The target was a ferritin-like domain-containing protein from Cellvibrio, possibly a single domain of it. Its binding site lay mostly on helices, where small alanines and a few aromatic rings sat among charged and polar side chains. The binder was a 118-residue nanobody, numbered here sequentially rather than by an antibody scheme. All the structures and binding effects that follow were computed, and none was measured.

The target sequence: MKTETNEHLVDWLRDAHAMENQMETLLKGQFERIEHYVELKAAIQAHLEATRSHQVSVRNSIERLGGDTSAIKDLGAKIMATGQNLVGTAMSDEVIKGAMTLYIFTHVAISSYSVLSSAADFYGDADVKHICEAALDDEIGMSKWLEKELPQLTQAFLTRTITSSDSASR

The starting nanobody: QVQLQESGGGLVQAGGSLRLSCAASGTLSSIKLMGWYRQAPGKEREFVATIGSSGEIYYADSVKGRFTISRDNAKNTVYLQMNSLKPEDTAVYYCAVVKSRYNIPFYWGQGTQVTVSS

Modelled complex:
Amino acid sequence: MKTETNEHLVDWLRDAHAMENQMETLLKGQFERIEHYVELKAAIQAHLEATRSHQVSVRNSIERLGGDTSAIKDLGAKIMATGQNLVGTAMSDEVIKGAMTLYIFTHVAISSYSVLSSAADFYGDADVKHICEAALDDEIGMSKWLEKELPQLTQAFLTRTITSSDSASR
Amino acid sequence: QVQLQESGGGLVQAGGSLRLSCAASGTLSSIKLMGWYRQAPGKEREFVATIGSSGEIYYADSVKGRFTISRDNAKNTVYLQMNSLKPEDTAVYYCAVVKSRYNIPFYWGQGTQVTVSS
Repeated sequence: MKTETNEHLVDWLRDAHAMENQMETLLKGQFERIEHYVELKAAIQAHLEATRSHQVSVRNSIERLGGDTSAIKDLGAKIMATGQNLVGTAMSDEVIKGAMTLYIFTHVAISSYSVLSSAADFYGDADVKHICEAALDDEIGMSKWLEKELPQLTQAFLTRTITSSDSASR
Repeated sequence: QVQLQESGGGLVQAGGSLRLSCAASGTLSSIKLMGWYRQAPGKEREFVATIGSSGEIYYADSVKGRFTISRDNAKNTVYLQMNSLKPEDTAVYYCAVVKSRYNIPFYWGQGTQVTVSS
């Protein structure tokens, strides 16, 4: 049942869906460009699968609560796609900067779902609570993997700059 | 913990075909990705083909149109049908599984040798 007292829940679900659209755009772009860092490429692809699952769950919750989902598709994706063109060109350390950006964005997602989870508790919406906890598990998992992987990725990048600059950047 | 068992490698002439299989066992919940990677002598391991939990499939440009990945969900098995094989396809082929869980996200098989003679 939708009431005026849960307008923030619906609004924040819309914001999360827009954020997941940005995440999808970021992950797709990185997946297409990564050539020589196979474990990172695979982790990105696995997280893209999780992101798509989150988008479905969040969209379904918005619709169940009577919210309109037609405007979400444009909200954040234009800003992310427009602002990232210069980052994606001619960077010698693109793979490092890409991994750093992804790590940061997993924390944007963690904060979004943490807020939503608390709001779901406040409004007694067990279904939203459940999807938030599932999304949090996925985002926390990716963030911890990246945190552990960044030192190894850095060593691999630096090693490649010494042995073959062609395979270092991406 | 996930265990992966590859099979189907071997020696084949250029233009020939092989079918690789990889059976997954153990704790199989939350698998997001299953796929194939390869490492040729003196080269780094590279992406070949993957299939996601949604059914989305990706191929490396070098194998697109020649290789087909598929999955048998009932057997938790992923296959790689390799047609029109070339000598540059010679490599150890590794099966991999990626889960959404943060504690053990990536598992590799032991690898199976594929050798394509000219």

At the outset, the nanobody's CDR1 loop lay over the target's Ala42, Ala46 and Ala50, while CDR2 hydrogen-bonded to Gln45 and Glu49, and CDR3 reached from Glu39 to Asp138. Each round mutated the parent, the best nanobody so far, and was judged against it.

Round one changed glutamate 56 to tyrosine in CDR2, and predicted binding was essentially unchanged. The glutamate had only grazed the target's Glu49 and Arg52. The tyrosine rested against Arg52, but that contact brought no clear benefit, and the parent stayed.

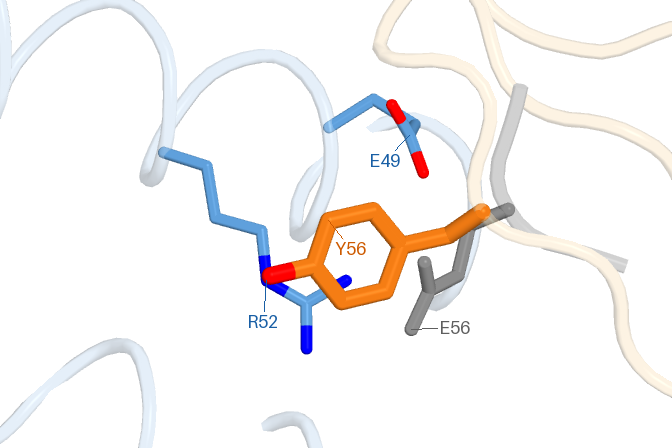
Glutamate 56 to tyrosine near Glu49 and Arg52, with the old side chain gray, the new one orange and target residues blue. Each close-up shows one of several predicted models, with close polar atoms joined by dashes; the text follows the consensus of the predictions, so the two can differ.

Round two combined tyrosine 58 to isoleucine in CDR2 with tyrosine 102 to phenylalanine and phenylalanine 106 to isoleucine in CDR3, and was computed to be unfavorable. The nanobody bound in a different pose. Its Ile58 added contacts with the target's Lys41 and Ala42, and its Phe102 found Trp145, but position 106 lost its hold on Glu39 and Ala42.

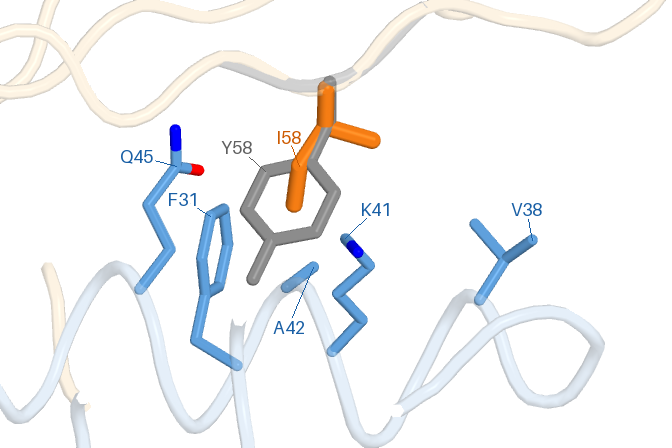
Tyrosine 58 to isoleucine near target Phe31, Lys41, Ala42 and Gln45, with the old binder laid onto the new pose.

Next came serine 100 to threonine in CDR3, and this design was predicted to bind more tightly. Threonine kept the hydrogen bond to the target's Asp138 and, with an extra methyl group to offer, also touched Ala46. Nearby, the binder's Tyr102 gained a backbone hydrogen bond with Asp137, and its Phe106 extended onto Ala43 and Trp145, suggesting a better-seated loop. This became the parent.

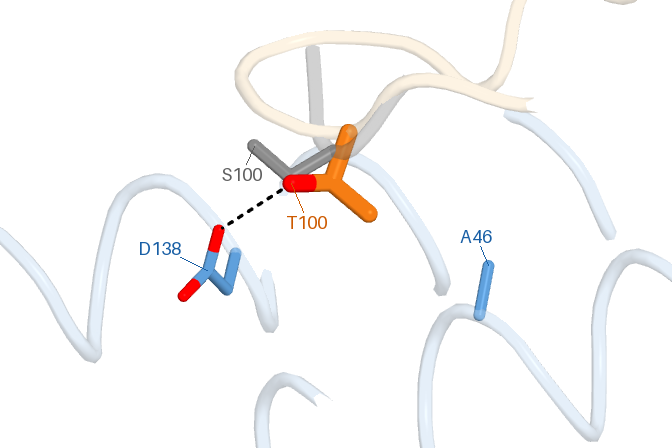
Serine 100 to threonine, with target Ala46 and Asp138.

Serine 53 to glycine, tyrosine 58 to asparagine and isoleucine 104 to valine made up round four, which was predicted to bind more weakly. Glycine gave up a CDR2 hydrogen bond to the target's Glu49, and the shorter valine in CDR3 no longer reached Met142, although asparagine still met Phe31. The binder's Lys32 and Tyr102 also lost contacts, so the cost may have been shared.

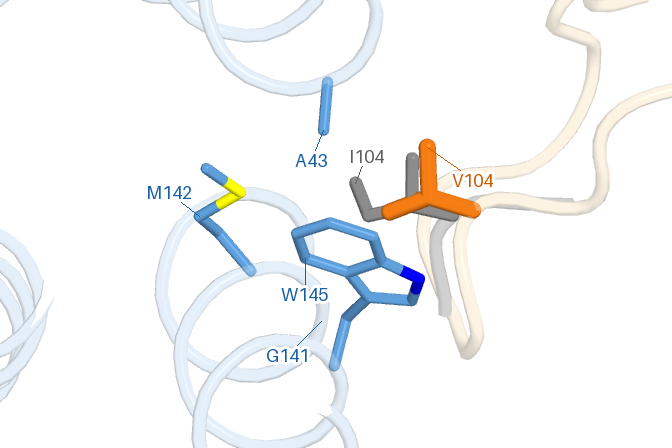
Isoleucine 104 to valine, with target Ala43, Met142 and Trp145.

In round five, lysine 32 to tyrosine in CDR1, serine 54 to asparagine and tyrosine 58 to threonine were together computed to be strongly unfavorable. The lysine had stretched across the target's Ala46, Glu49 and Ala50, whereas the ring touched only Ala46. Asparagine kept just the backbone hydrogen bond to Glu49. Threonine gained a bond to Gln45, but CDR3 lost its bonds to Asp137 and Asp138.

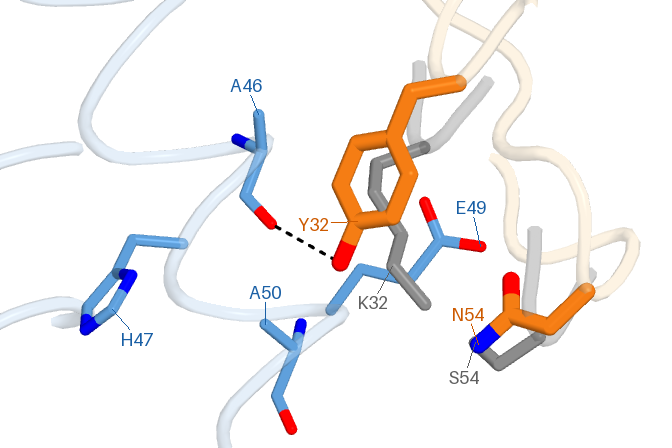
Lysine 32 to tyrosine and serine 54 to asparagine, with target Ala46, Glu49 and Ala50.

Round six brought tyrosine 58 to histidine, isoleucine 104 to leucine and phenylalanine 106 to histidine, and predicted binding was much weaker. No reliable pose emerged. The parent's Phe106 had covered the target's Glu39, Ala42, Ala43 and Trp145, a largely nonpolar patch that may have suited histidine poorly.

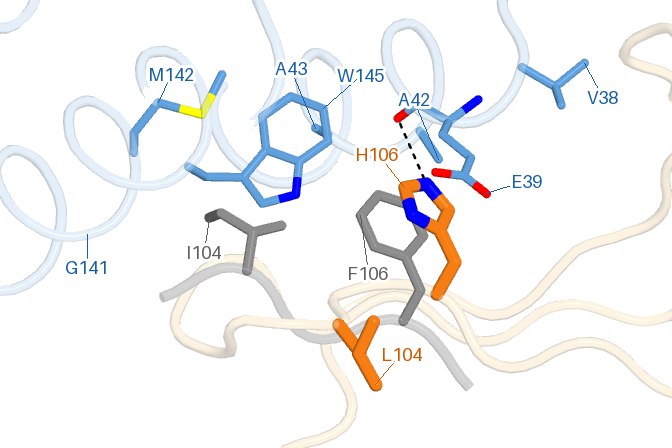
Phenylalanine 106 to histidine and isoleucine 104 to leucine, with target Glu39, Ala42, Ala43, Met142 and Trp145.

Round seven stayed within CDR3, with valine 98 to isoleucine, tyrosine 102 to lysine and phenylalanine 106 to alanine, and was computed to be highly unfavorable. Isoleucine touched the target's Ala42 as well as Ala46. However, lysine lost the backbone bond to Asp137, and alanine, apparently too short to replace a ring, made no lasting contact.

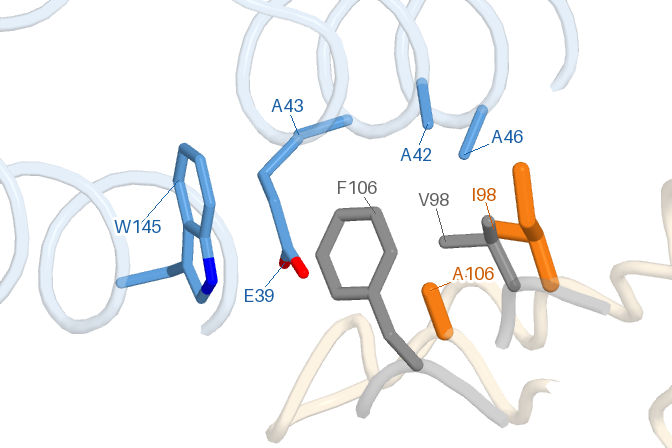
Phenylalanine 106 to alanine and valine 98 to isoleucine, with target Ala42, Ala43, Ala46 and Trp145.

With glycine 52 to leucine, tyrosine 58 to phenylalanine and phenylalanine 106 to valine, round eight was predicted to bind more weakly. CDR2 gained packing, as leucine met the target's Gln45 and Glu49 and the new ring met Phe31 and Gln45. Valine, though, retained only Glu39, and losing the alanines and Trp145 may have outweighed those gains.

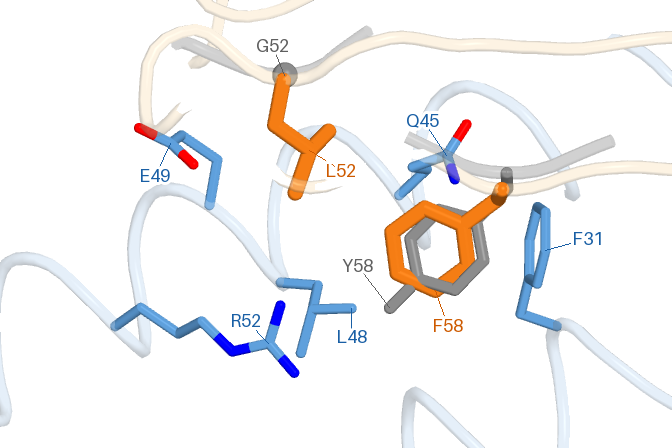
Tyrosine 58 to phenylalanine and glycine 52 to leucine, with target Phe31, Gln45 and Glu49.

Round nine introduced leucine 33 to phenylalanine, glycine 52 to aspartate and tyrosine 58 to aspartate, and was computed to be very unfavorable. The complex could not be modelled with confidence. Plausibly, a ring crowded the spot where leucine had met the target's Ala42 and Gln45, or the new negative charges sat badly near Glu49 and Phe31.

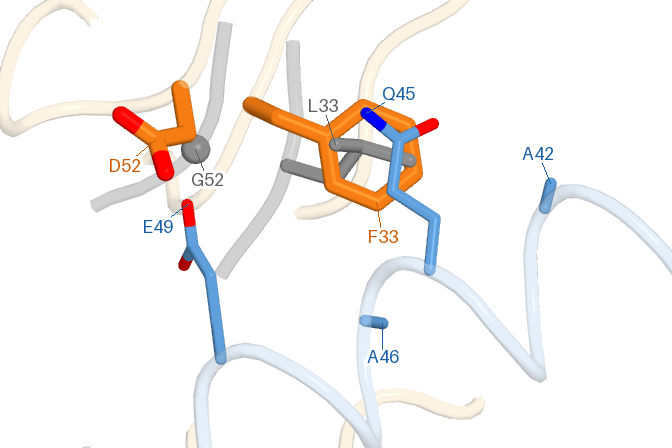
Leucine 33 to phenylalanine and glycine 52 to aspartate, with target Ala42, Gln45 and Glu49.

Valine 98 to tyrosine, alone in round ten, was predicted to weaken binding sharply. Valine had sat against the target's Ala46, but tyrosine merely brushed Ala42. The binder's Thr100 also left Ala46, and its Lys32 left Glu49 and Ala50. The ring was probably too bulky for a place where the two proteins came so close.

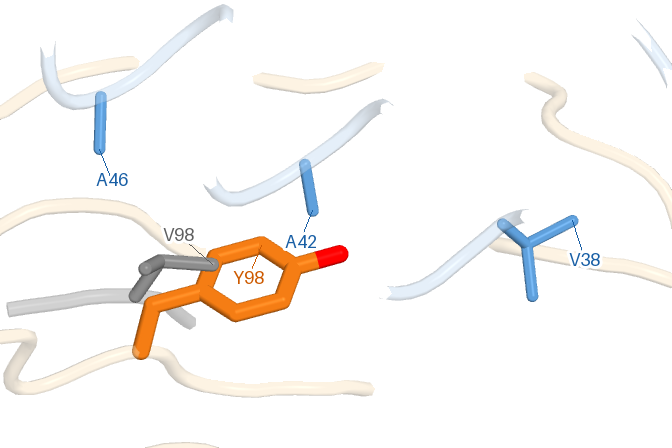
Valine 98 to tyrosine, with target Val38, Ala42 and Ala46.

Round eleven joined threonine 50 to glutamine, glutamate 56 to lysine and phenylalanine 106 to methionine, for a design predicted to bind far more weakly. With no trustworthy pose, the cause remained open. In the parent, threonine had hydrogen-bonded to the target's Gln45, glutamate had formed a salt bridge with Arg52, and the ring had covered the patch beside Trp145.

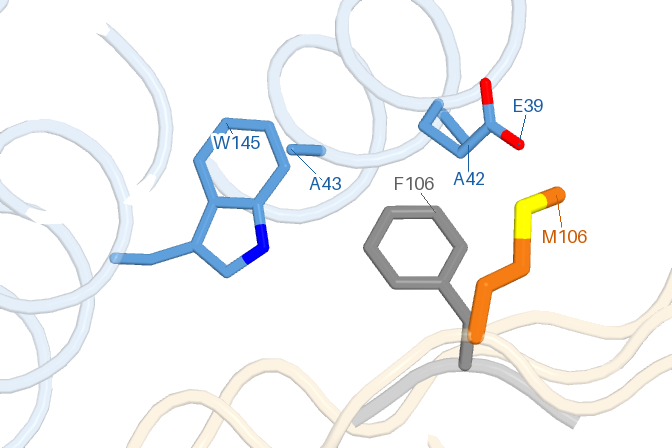
Phenylalanine 106 to methionine, with target Glu39, Ala42, Ala43 and Trp145.

Tyrosine 58 to phenylalanine, threonine 100 to valine and phenylalanine 106 to aspartate followed, and the set was computed to be strongly unfavorable. The pose was again uncertain. Valine lacked the hydroxyl that had bonded to the target's Asp138, and aspartate would have put a negative charge beside Glu39.

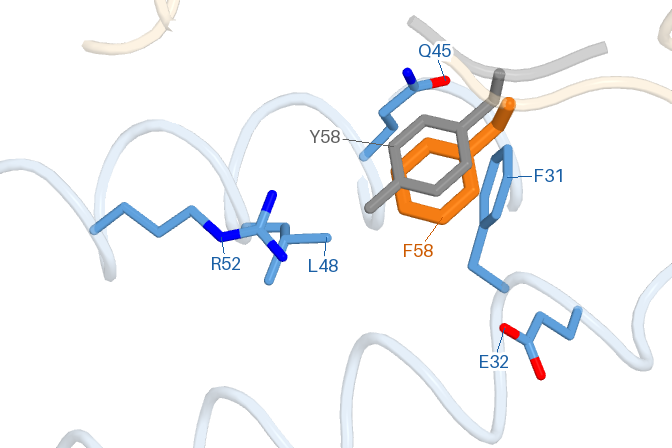
Tyrosine 58 to phenylalanine, with target Phe31, Gln45 and Arg52.

Round thirteen tried serine 54 to tryptophan, tyrosine 58 to lysine and phenylalanine 106 to leucine, and predicted binding fell steeply. No dependable structure showed why. The mutations did remove a small hydrogen-bond partner of the target's Glu49, along with the rings that had rested on Phe31 and Trp145.

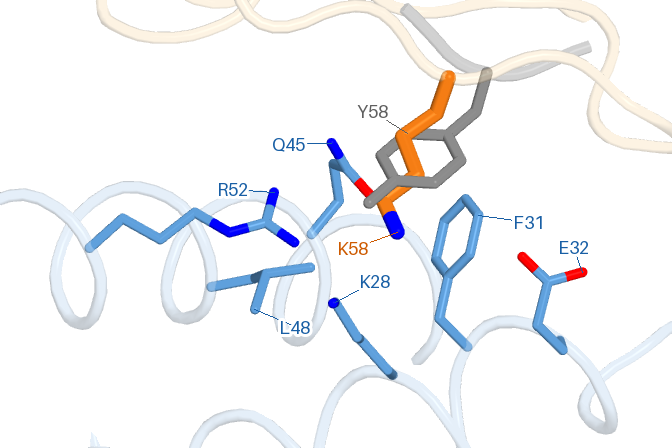
Tyrosine 58 to lysine, with target Lys28, Phe31, Gln45 and Arg52.

In round fourteen, lysine 32 to tryptophan, serine 54 to asparagine and tyrosine 58 to aspartate were computed to be highly unfavorable. The nanobody could not be placed reliably. As in round five, a ring over the target's Ala46 and Ala50 had come with changes facing Glu49 and Phe31, so their effects could not be separated.

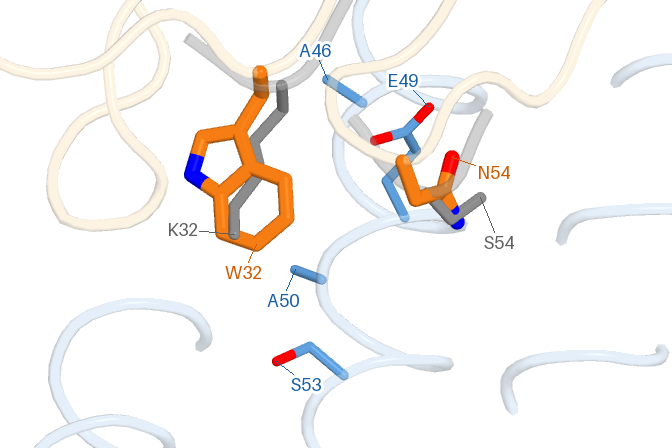
Lysine 32 to tryptophan and serine 54 to asparagine, with target Ala46, Glu49 and Ala50.

Round fifteen combined serine 30 to arginine in CDR1 with arginine 101 to glycine and isoleucine 104 to leucine in CDR3, and was computed to be favorable. Where serine had made no stable contact, arginine formed salt bridges with the target's Asp137 and Asp138, which the old Arg101 had only skimmed. Leucine kept Ala43, Met142 and Trp145, though the binder's Tyr102 lost its backbone bond. A better-placed positive charge was a plausible, unproven explanation, and all three mutations entered the parent.

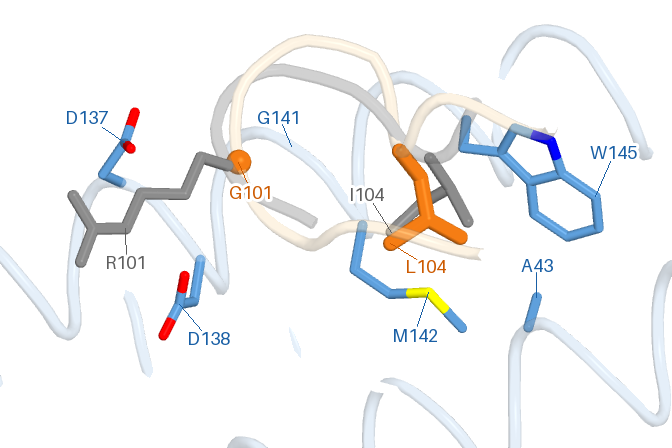
Isoleucine 104 to leucine and arginine 101 to glycine, with target Ala43, Asp137, Asp138, Met142 and Trp145.

Leucine 33 to glutamate, glutamate 56 to aspartate and phenylalanine 106 to valine came next, giving a design predicted to bind much more weakly. The new glutamate hydrogen-bonded to the backbone of the target's Ala46, but brought a charge onto small nonpolar residues. Aspartate kept both the attraction to Arg52 and the like-charge approach to Glu49. Valine hardly reached Glu39, and the binder's Thr50 and Ser53 lost hydrogen bonds.

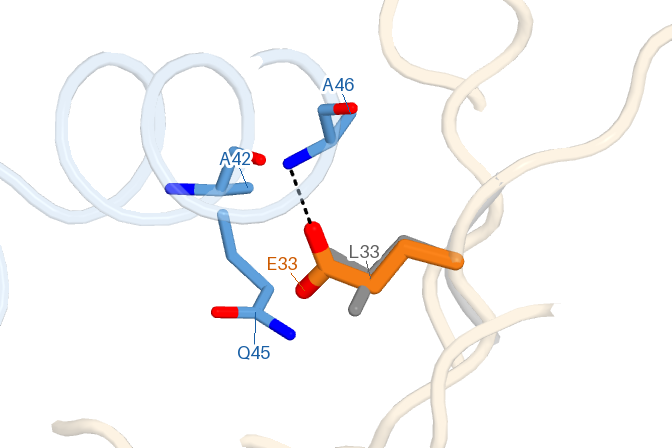
Leucine 33 to glutamate, with target Ala42, Gln45 and Ala46.

Round seventeen changed lysine 32 to leucine, glutamate 56 to isoleucine and lysine 99 to alanine, and predicted binding became tighter. Leucine offered a nonpolar match for the target's Ala46 and Ala50. Isoleucine traded the Arg52 salt bridge for packing and removed a negative charge near Glu49, while position 99 still made no steady contact.

Elsewhere, the binder's Tyr102 met Lys144, its Asn103 bonded to the Trp145 backbone, and its Trp108 bonded to Glu39. The Arg30 bridge to Asp137, the Thr100 bond to Asp138 and the Leu104 contact with Met142 were lost. No single mutation could be credited, and the trio was carried forward.

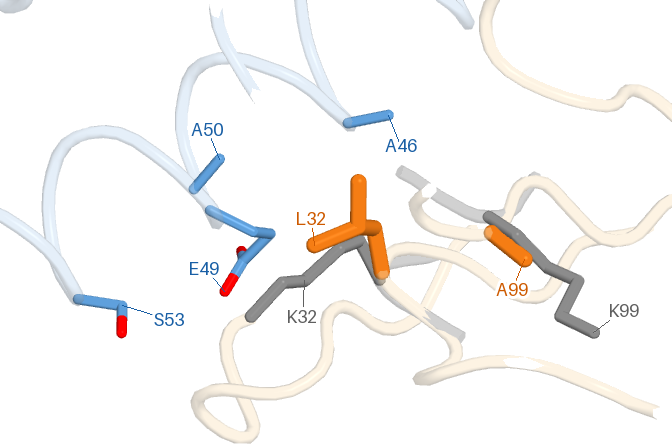
Lysine 32 to leucine and lysine 99 to alanine, with target Ala46, Glu49 and Ala50.

Round eighteen changed leucine 104 to proline, which was computed to be unfavorable. Leucine had rested on the target's Ala43 and Trp145, and proline held neither. The binder's Pro105 moved onto Trp145, but its Asn103 lost the backbone hydrogen bond there, suggesting that the rigid residue had reshaped the loop.

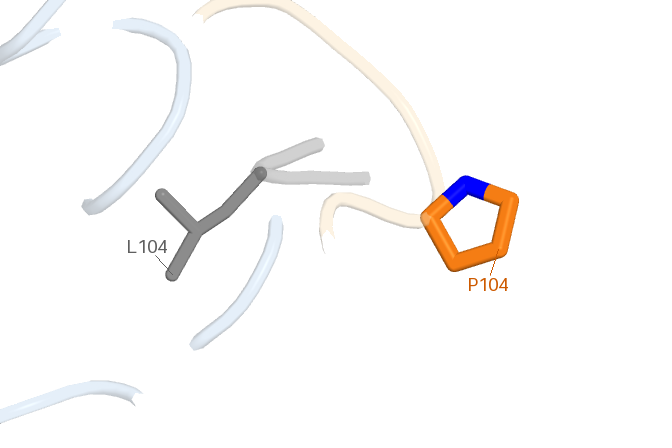
Leucine 104 to proline, with the old binder laid onto the new pose and no target residue close enough to draw.

The best design was therefore the one from round seventeen, carrying Arg30, Leu32, Ile56, Ala99, Thr100, Gly101 and Leu104. It was predicted to bind far more tightly than the starting nanobody, with a confidently modelled interface.

Its sequence: QVQLQESGGGLVQAGGSLRLSCAASGTLSRILLMGWYRQAPGKEREFVATIGSSGIIYYADSVKGRFTISRDNAKNTVYLQMNSLKPEDTAVYYCAVVATGYNLPFYWGQGTQVTVSS

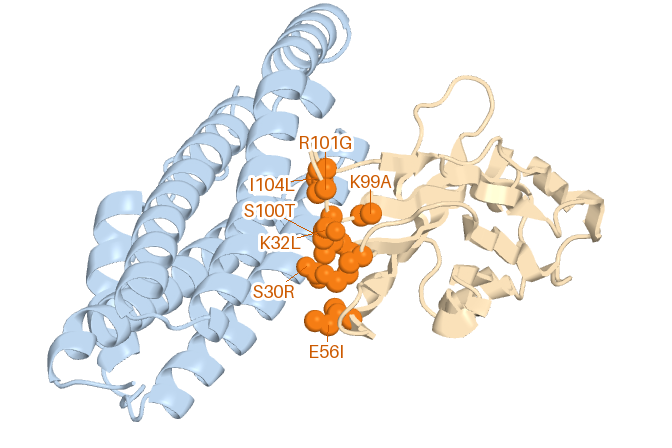
The final complex, with the target pale blue, the binder pale orange and side chains that differ from the start as orange spheres.

So what did this target want? The predictions favored compact nonpolar side chains over its alanines, supplied by the binder's Leu32, Leu33 and Val98, with Leu104 and Phe106 covering Ala43 and Trp145. The binder's Tyr58 rested on Phe31 and its Ile56 on Arg52. Every design that replaced Phe106 or Tyr58 fared worse, although neither was ever mutated alone.

Around that core, the predictions favored small hydroxyl residues, with the binder's Thr50 facing Gln45 and its Ser53 and Ser54 facing Glu49, plus a positive Arg30 for Asp138. Threonine was preferred to serine at position 100, though its original contacts did not persist. The framework contributed Tyr37 on the target's Val38, Phe47 on Lys41, Glu44 paired with Arg160, and Trp108 bonded to Glu39.

The clearest things to avoid were a bulky ring at binder position 98 and proline at 104. Rings at 32 or 33 and negative charges at 33, 52, 58 or 106 were also disfavored, but only ever in combination with other mutations.